# Designing a minibinder against a Hyphomicrobiales glyoxalase

The target was a glyoxalase from Hyphomicrobiales, possibly one domain of it.

Target sequence: MSKLRHVALIVSDPEASAAFYEKAFGMTRCGTARRGIYMTDGMMNLALLKKEGEKERLGVFHFGMWVEDLDKAEKAIQGAGGSYLTGRPTSPNSFYEAKYRDPDGIVFDVTHTGWAGAKQ

Starting minibinder: MKIEEKGDGYRVILEKNEKGEYVEVLYDDDGNVVSKFVYKSLKEMRNYLKEEIANILKYKDEGEIVKEHLKHFKLHLKVFEAYRKATGEN

Structure prediction before any mutation:
């Protein structure tokens, strides 16, 4: 089983953005990231990440898939024309948001542990 | 033995646990855990890092998400080499 559970945005001010999503949609804060704030609607994690450097653009940054089984997901991605990029966990006690590419080269995250506030 | 390395807004700690496993935890500047990797041996860790650099080089021009991962990767390499030198382990 796999579910879309994570979207990351690059924003100018994570606190201001969090207030916007709280006021407009009733989203709640559910954690912190290195450069921002995790929000949730009870189903999804929305990460609001502060822009770093002149080259990084405001906008949708990436998304993430929750998967029940990492090995099965990798085989399915590769069988469908995607590819492994980096970060595959090395054991059941390891975790990382492993990076893969779709056939257009769009990078996305895959994890079996999920994201803060998101439903598994 | 616990070995720590820092750089680019991250820090990483590598230590051997009581089961003899090598546990590596990467933290950001705010103390959040970004990753945890558990290896059965330093040879396993070396092989993993070698495979990862080969994969990254295929896609080195892939924008900001790859760029951030490269910061993590530099620290993974640094802590591995520092651990080997400090302990004399292979």
């Amino acid at each position: 089983m796999s579910k879309l559970r994570h979207v990351a945005l690059i924003v100018s001010d994570p606190e201001a953005s969090a207030a916007f999503y709280e006021k407009a949609f009733g989203m709640t804060r559910c954690g912190t990231a290195r450069r921002g704030i995790y929000m949730t609607d009870g189903m999804m994690n929305l990460a609001l990440l502060k822009k770093e450097g002149e080259k990084e653009r405001l906008g949708v940054f990436h998304f993430g898939m929750w998967v029940e089984d990492l090995d099965k997901a990798e085989k399915a991605i590769q069988g469908a024309g995607g590819s492994y990029l980096t970060g595959r966990p090395t054991s059941p006690n390891s975790f990382y948001e492993a990076k893969y590419r779709d056939p257009d080269g769009i990078v996305f995250d895959v994890t079996h542990t999920g994201w803060a506030g998101a439903k598994q | 033995m616990k070995i720590e390395e820092k750089g680019d807004g991250y820090r990483v700690i590598l230590e051997k646990n009581e089961k003899g496993e090598y546990v590596e935890v990467l933290y950001d500047d705010d103390g959040n855990v970004v990753s945890k990797f558990v290896y059965k041996s330093l040879k396993e860790m070396r092989n993993y890092l070698k495979e990862e650099i080969a994969n990254i080089l295929k896609y080195k021009d892939e924008g900001e998400i790859v760029k951030e991962h490269l910061k993590h990767f530099k620290l993974h390499l640094k802590v591995f080499e520092a651990y080997r030198k400090a302990t004399g382990e292979n």

All structures and binding outcomes here were predicted computationally, not measured.

## Step 1: D28E/K36L

Binder Asp28 lay against target Arg34 and hydrogen-bonded to its backbone, while binder Lys36 paired backbones with target Phe95. Predicted affinity was essentially unchanged, and the starting sequence remained the working design. Glu28 and Leu36 preserved both bonds, which probably explained the tolerance.

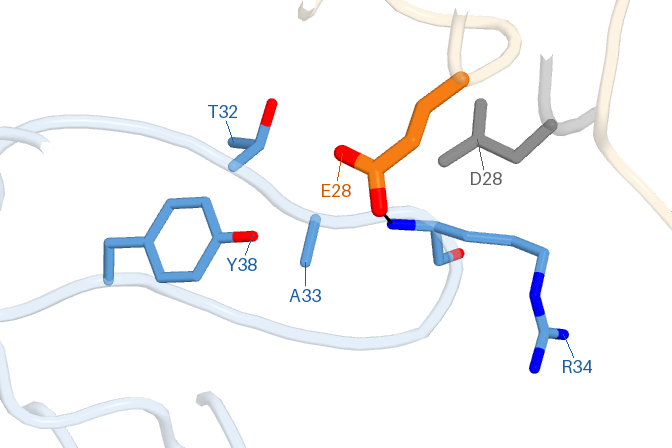
D28E near target Thr32, Ala33 and Arg34, with the old side chain gray, the new one orange and target residues blue. Dashes in these pictures mark polar contacts in a single prediction; only those that persist from model to model count as bonds in the text.

## Step 2: Y48N/N55V

On the binder's first helix, Tyr48 touched target Arg88 and Thr90, hydrogen-bonding to the Arg88 backbone; Asn55 grazed target Tyr84 and Leu85. The variant was a poorer predicted binder and was dropped. Val55 met target Leu85 and Thr86, but the short Asn48 lost Arg88, a plausible cost.

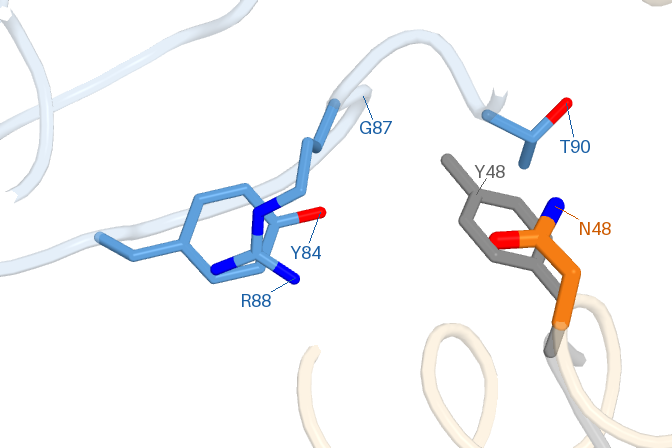
Y48N beside target Tyr84, Gly87, Arg88 and Thr90.

## Step 3: E51K/I56L

In the same helix, binder Glu51 had no lasting target contact, and Ile56 rested on target Thr86. These mutations were expected to enhance affinity and entered the working design. Lys51 made no steady contact either, whereas Leu56 reached target Leu85 as well as Thr86. Leucine's branching may have fitted better, though the charge reversal could also have contributed.

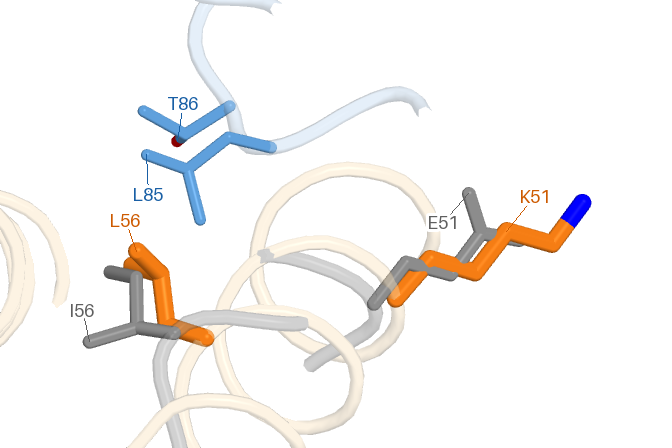
E51K/I56L with target Leu85 and Thr86.

## Step 4: V38A/E52Y

Binder Val38 touched target Asn93 and hydrogen-bonded through its backbone to Thr90 and Ser94. Binder Glu52 hydrogen-bonded to target Tyr84, Thr86 and the Gly87 backbone. The result, a far poorer predicted binder, was discarded. No reliable pose emerged, but bulky tyrosine may have disrupted the glutamate's polar network.

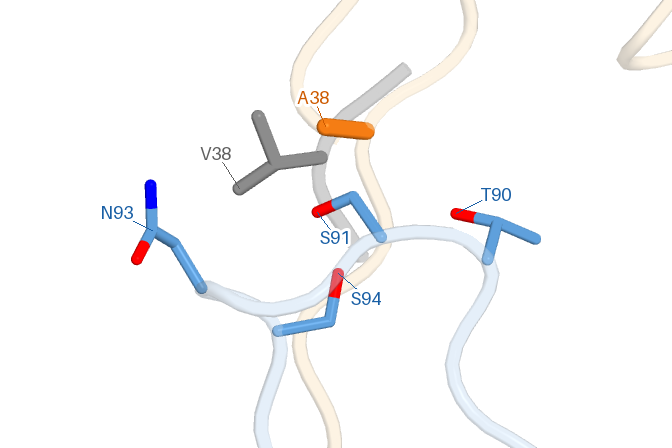
V38A near target Thr90, Ser91, Asn93 and Ser94.

## Step 5: F37R/Y59F

Phe37, on the binder's fourth strand, lay across target Gly87 through Thr90 and against Tyr96. Binder Tyr59 touched target Leu85 and Arg101. The pair was expected to reduce affinity sharply and was rejected. Phe59 kept both partners, but Arg37 only skimmed the target, suggesting that a flexible, charged chain could not replace the ring's packing.

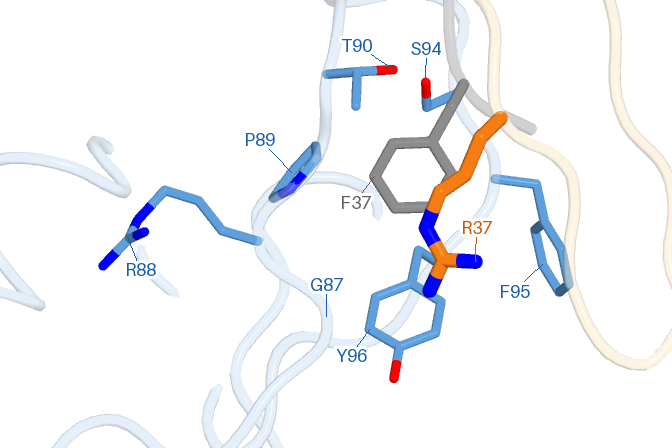
F37R with target Gly87 through Thr90 and Tyr96.

## Step 6: E52M/L56S

Binder Glu52 bonded to target Tyr84, Thr86 and Gly87, and binder Leu56 covered Leu85 and Thr86. Replacing both gave a much poorer predicted binder, so the working design stood. Met52 and Ser56 each hydrogen-bonded to target Thr86, Met52 through its backbone. That apparently did not make up for the lost carboxylate bonds and leucine packing, and binder Phe37 also lost much of its contact.

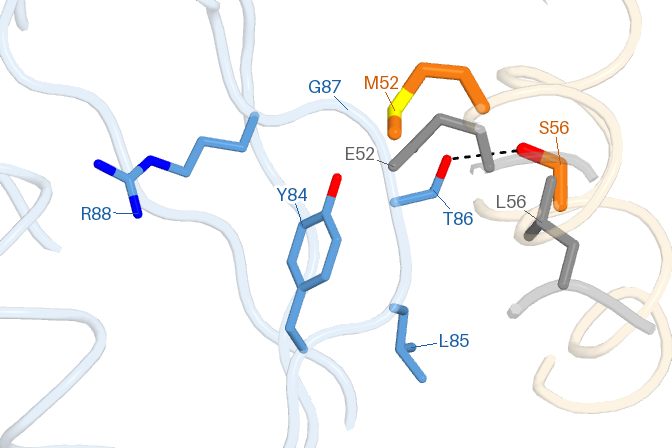
E52M/L56S along target Tyr84 through Arg88.

## Step 7: E52Y/N55V

Beside binder Glu52 and its polar network, Asn55 now hydrogen-bonded to the backbone of target Tyr84 and Leu85. A large reduction in affinity was expected, and neither mutation was kept. Again the complex could not be modelled reliably. Sharing E52Y with step 4 cast suspicion on that mutation without isolating it.

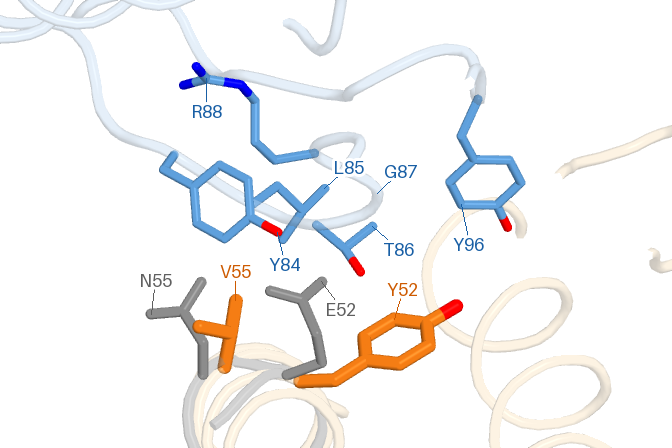
E52Y/N55V near target Tyr84 through Arg88 and Tyr96.

## Step 8: D30N/H69D

Binder loop residue Asp30 brushed target Ala33 and Arg34. His69, on the second helix, touched target Thr86 and Lys99 and hydrogen-bonded to Tyr96. This better predicted binder became the working design. Asp69 kept the hydrogen bond and added a salt bridge to target Lys99, Asn30 bonded to the target Ala33 backbone, and binder His72 gained a bond to Tyr96. Any of these could have helped.

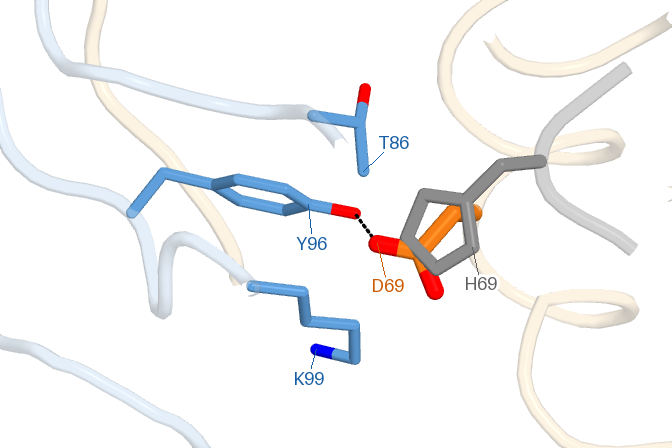
H69D with target Thr86, Tyr96 and Lys99.

## Step 9: D28L/E68A

Both binder acids engaged target Arg34, Asp28 at its backbone and Glu68 through a salt bridge. Removing them was expected to reduce affinity, so both stayed. Leu28 still touched the arginine but lost the hydrogen bond, and Ala68 lost steady contact. Nonpolar packing seemed an inadequate substitute around this charged residue.

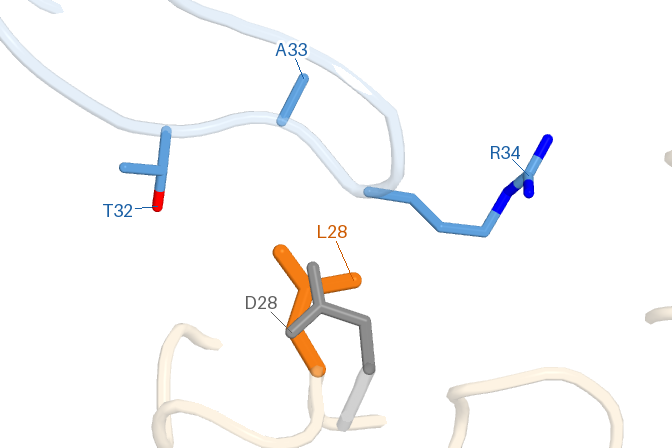
D28L beside target Thr32, Ala33 and Arg34.

## Step 10: E64Q/F73E

On the binder's second helix, Glu64 lacked a stable partner, while Phe73 rested against target Gly87 and Tyr96. The variant proved a poorer predicted binder and was set aside. Gln64 and Glu73 made only glancing contacts, and binder Asp69 lost its bridge to target Lys99. An extra acid one turn away may have disturbed that pairing.

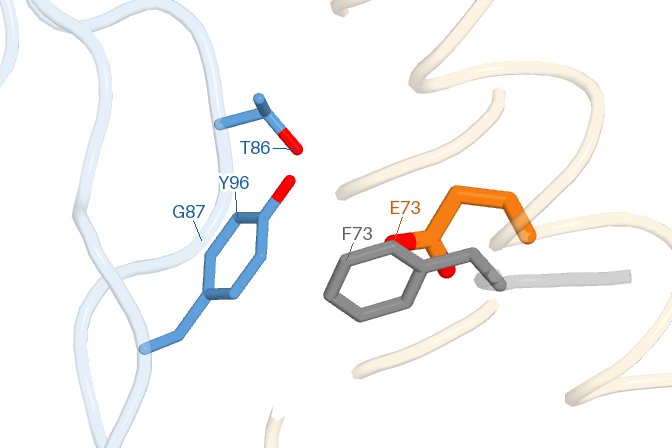
F73E near target Thr86, Gly87 and Tyr96.

## Step 11: Y59W/F73L

Binder Tyr59 touched target Leu85 and Arg101, and binder Phe73 touched Gly87 and Tyr96. Expected affinity hardly moved, and the working design was retained. Trp59 kept target Leu85 and bonded to the Tyr84 backbone, while Leu73 lost steady contact. Either the effects offset each other or the ring at 73 was dispensable.

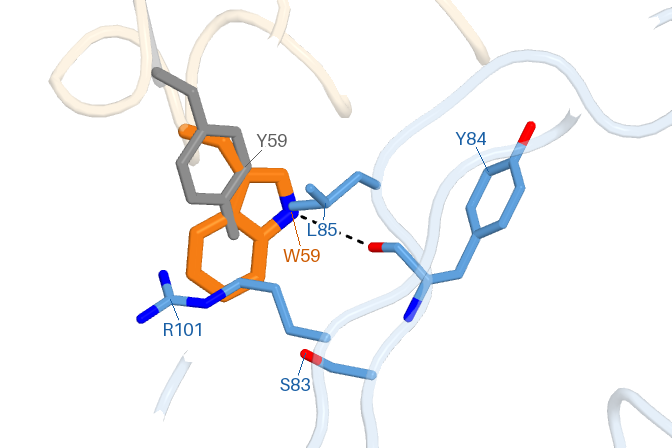
Y59W with target Ser83, Tyr84, Leu85 and Arg101.

## Step 12: V34T/Y59F

Binder Val34 grazed target Phe95 and Tyr96, and binder Tyr59 lay on Leu85 and Arg101. The pair gave a comparable predicted binder and was not adopted. Thr34 remained peripheral, and Phe59 still covered target Leu85. The hydroxyl thus looked unnecessary, pointing to F37R as the likelier cause in step 5.

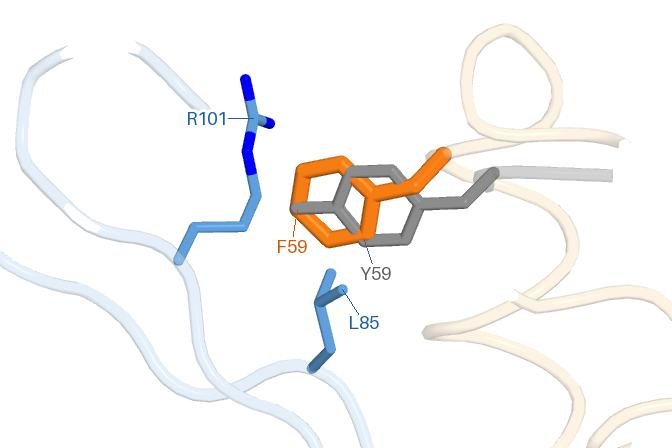
Y59F beside target Leu85 and Arg101.

## Step 13: V33A/G63Y

Binder loop residue Val33 brushed target Phe95, while Gly63, between the helices, had no regular partner. The mutations were expected to enhance affinity and were carried forward. Ala33 stayed marginal, but Tyr63 settled against target Arg101 and Val107. This added packing probably outweighed the loss of binder Glu62's salt bridge to Arg101.

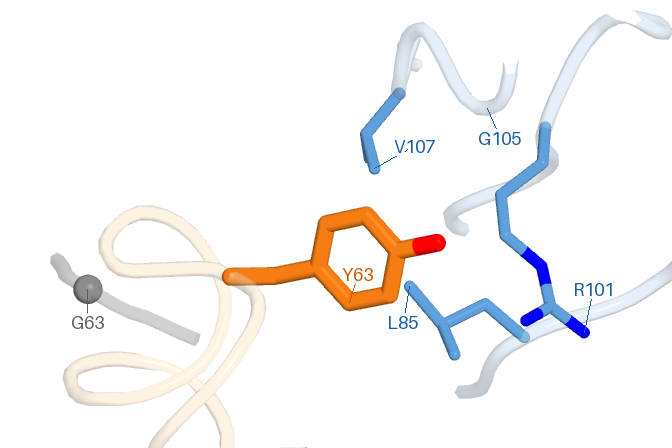
G63Y near target Leu85, Arg101, Gly105 and Val107, with the old binder overlaid on the new pose.

## Step 14: I65M/E68K

Binder Ile65 nestled among target Phe61, His62, Lys99 and Val107, and binder Glu68 paired with Arg34. A poorer predicted binder resulted, leaving the working design intact. Met65 kept the same neighbors, whereas Lys68 lost the salt bridge. As in step 9, an acid facing the target arginine seemed preferable.

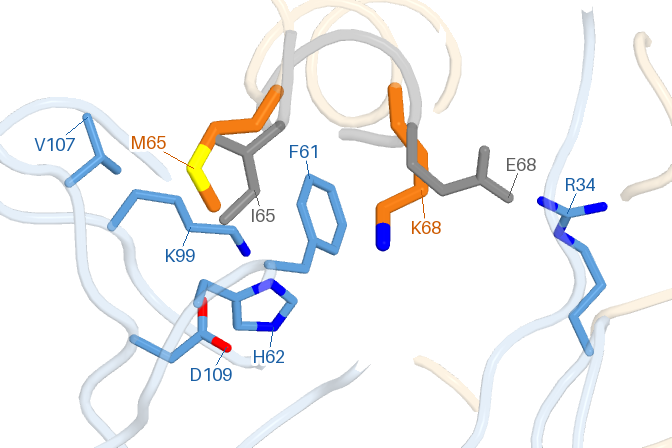
I65M/E68K with target Arg34, Phe61, His62, Lys99 and Val107.

## Step 15: S35Q/K36R

On the binder's fourth strand, Ser35 touched target Tyr96, and Lys36 paired backbones with Phe95. These mutations were expected to reduce affinity and were discarded. Both contacts survived, and Arg36 added a bond to the target Asn93 backbone. Binder His72 stopped packing against Tyr96, but the contacts offered no clear explanation.

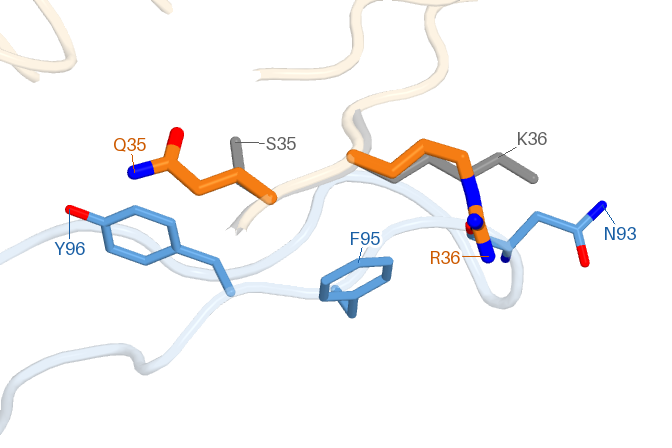
S35Q/K36R beside target Asn93, Phe95 and Tyr96.

## Step 16: E52M/D69P

Binder Glu52 bonded to target Tyr84, Thr86 and Gly87, and binder Asp69 to Tyr96 and Lys99. The variant was a poorer predicted binder and was not kept. Met52 offered only packing, and Pro69 made just fleeting contact. Lost polar bonds were the likely reason, and proline may also have strained the helix.

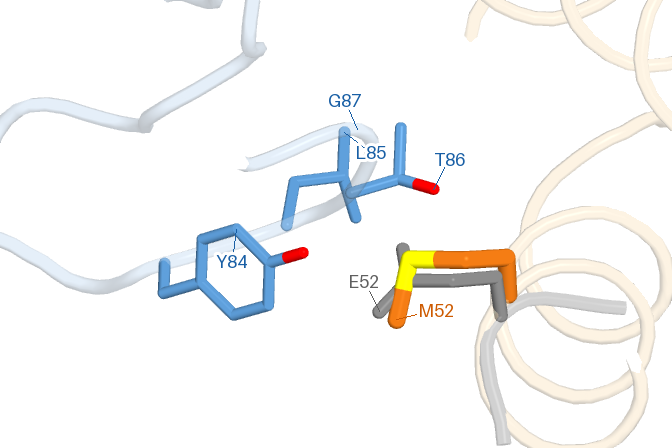
E52M along target Tyr84 through Gly87.

## The final design and what the target favored

The best design came from step 13 and carried D30N/V33A/E51K/I56L/G63Y/H69D. It was a far better predicted binder than the start, with a confidently modelled interface.

Final sequence: MKIEEKGDGYRVILEKNEKGEYVEVLYDDNGNAVSKFVYKSLKEMRNYLKKEIANLLKYKDEYEIVKEDLKHFKLHLKVFEAYRKATGEN

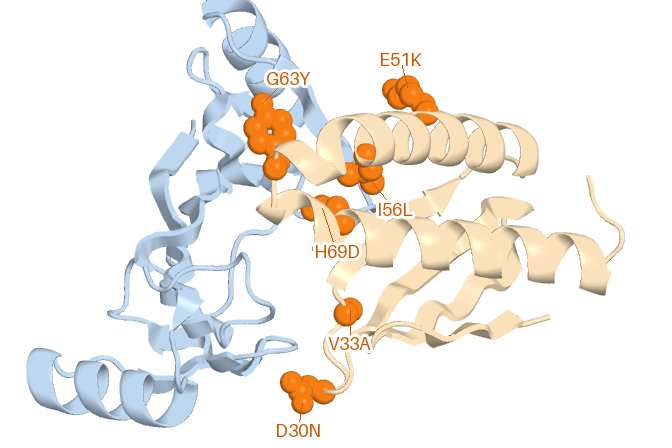
The final complex, with the target pale blue, the binder pale orange and side chains differing from the start as orange spheres.

Because mutations came in pairs, individual preferences remained inferences. The predictions favored a binder strand pairing with target Phe95, an aromatic ring at binder position 37 against target Pro89, Thr90 and Tyr96, and tyrosine at 48 reaching target Arg88. Along target Tyr84 through Gly87, they favored glutamate at binder 52, leucine at 56 and an aromatic at 59. Tyrosine at 63 and isoleucine at 65 covered the patch around target Val107.

The target's basic residues suited acidic partners: binder 28 and 68 for Arg34, and 69 for Lys99. The predictions argued against stripping these acids, replacing Glu52 with methionine or tyrosine, shrinking 48 or 56, enlarging 35 and 36 together, or placing arginine at 37 or glutamate at 73.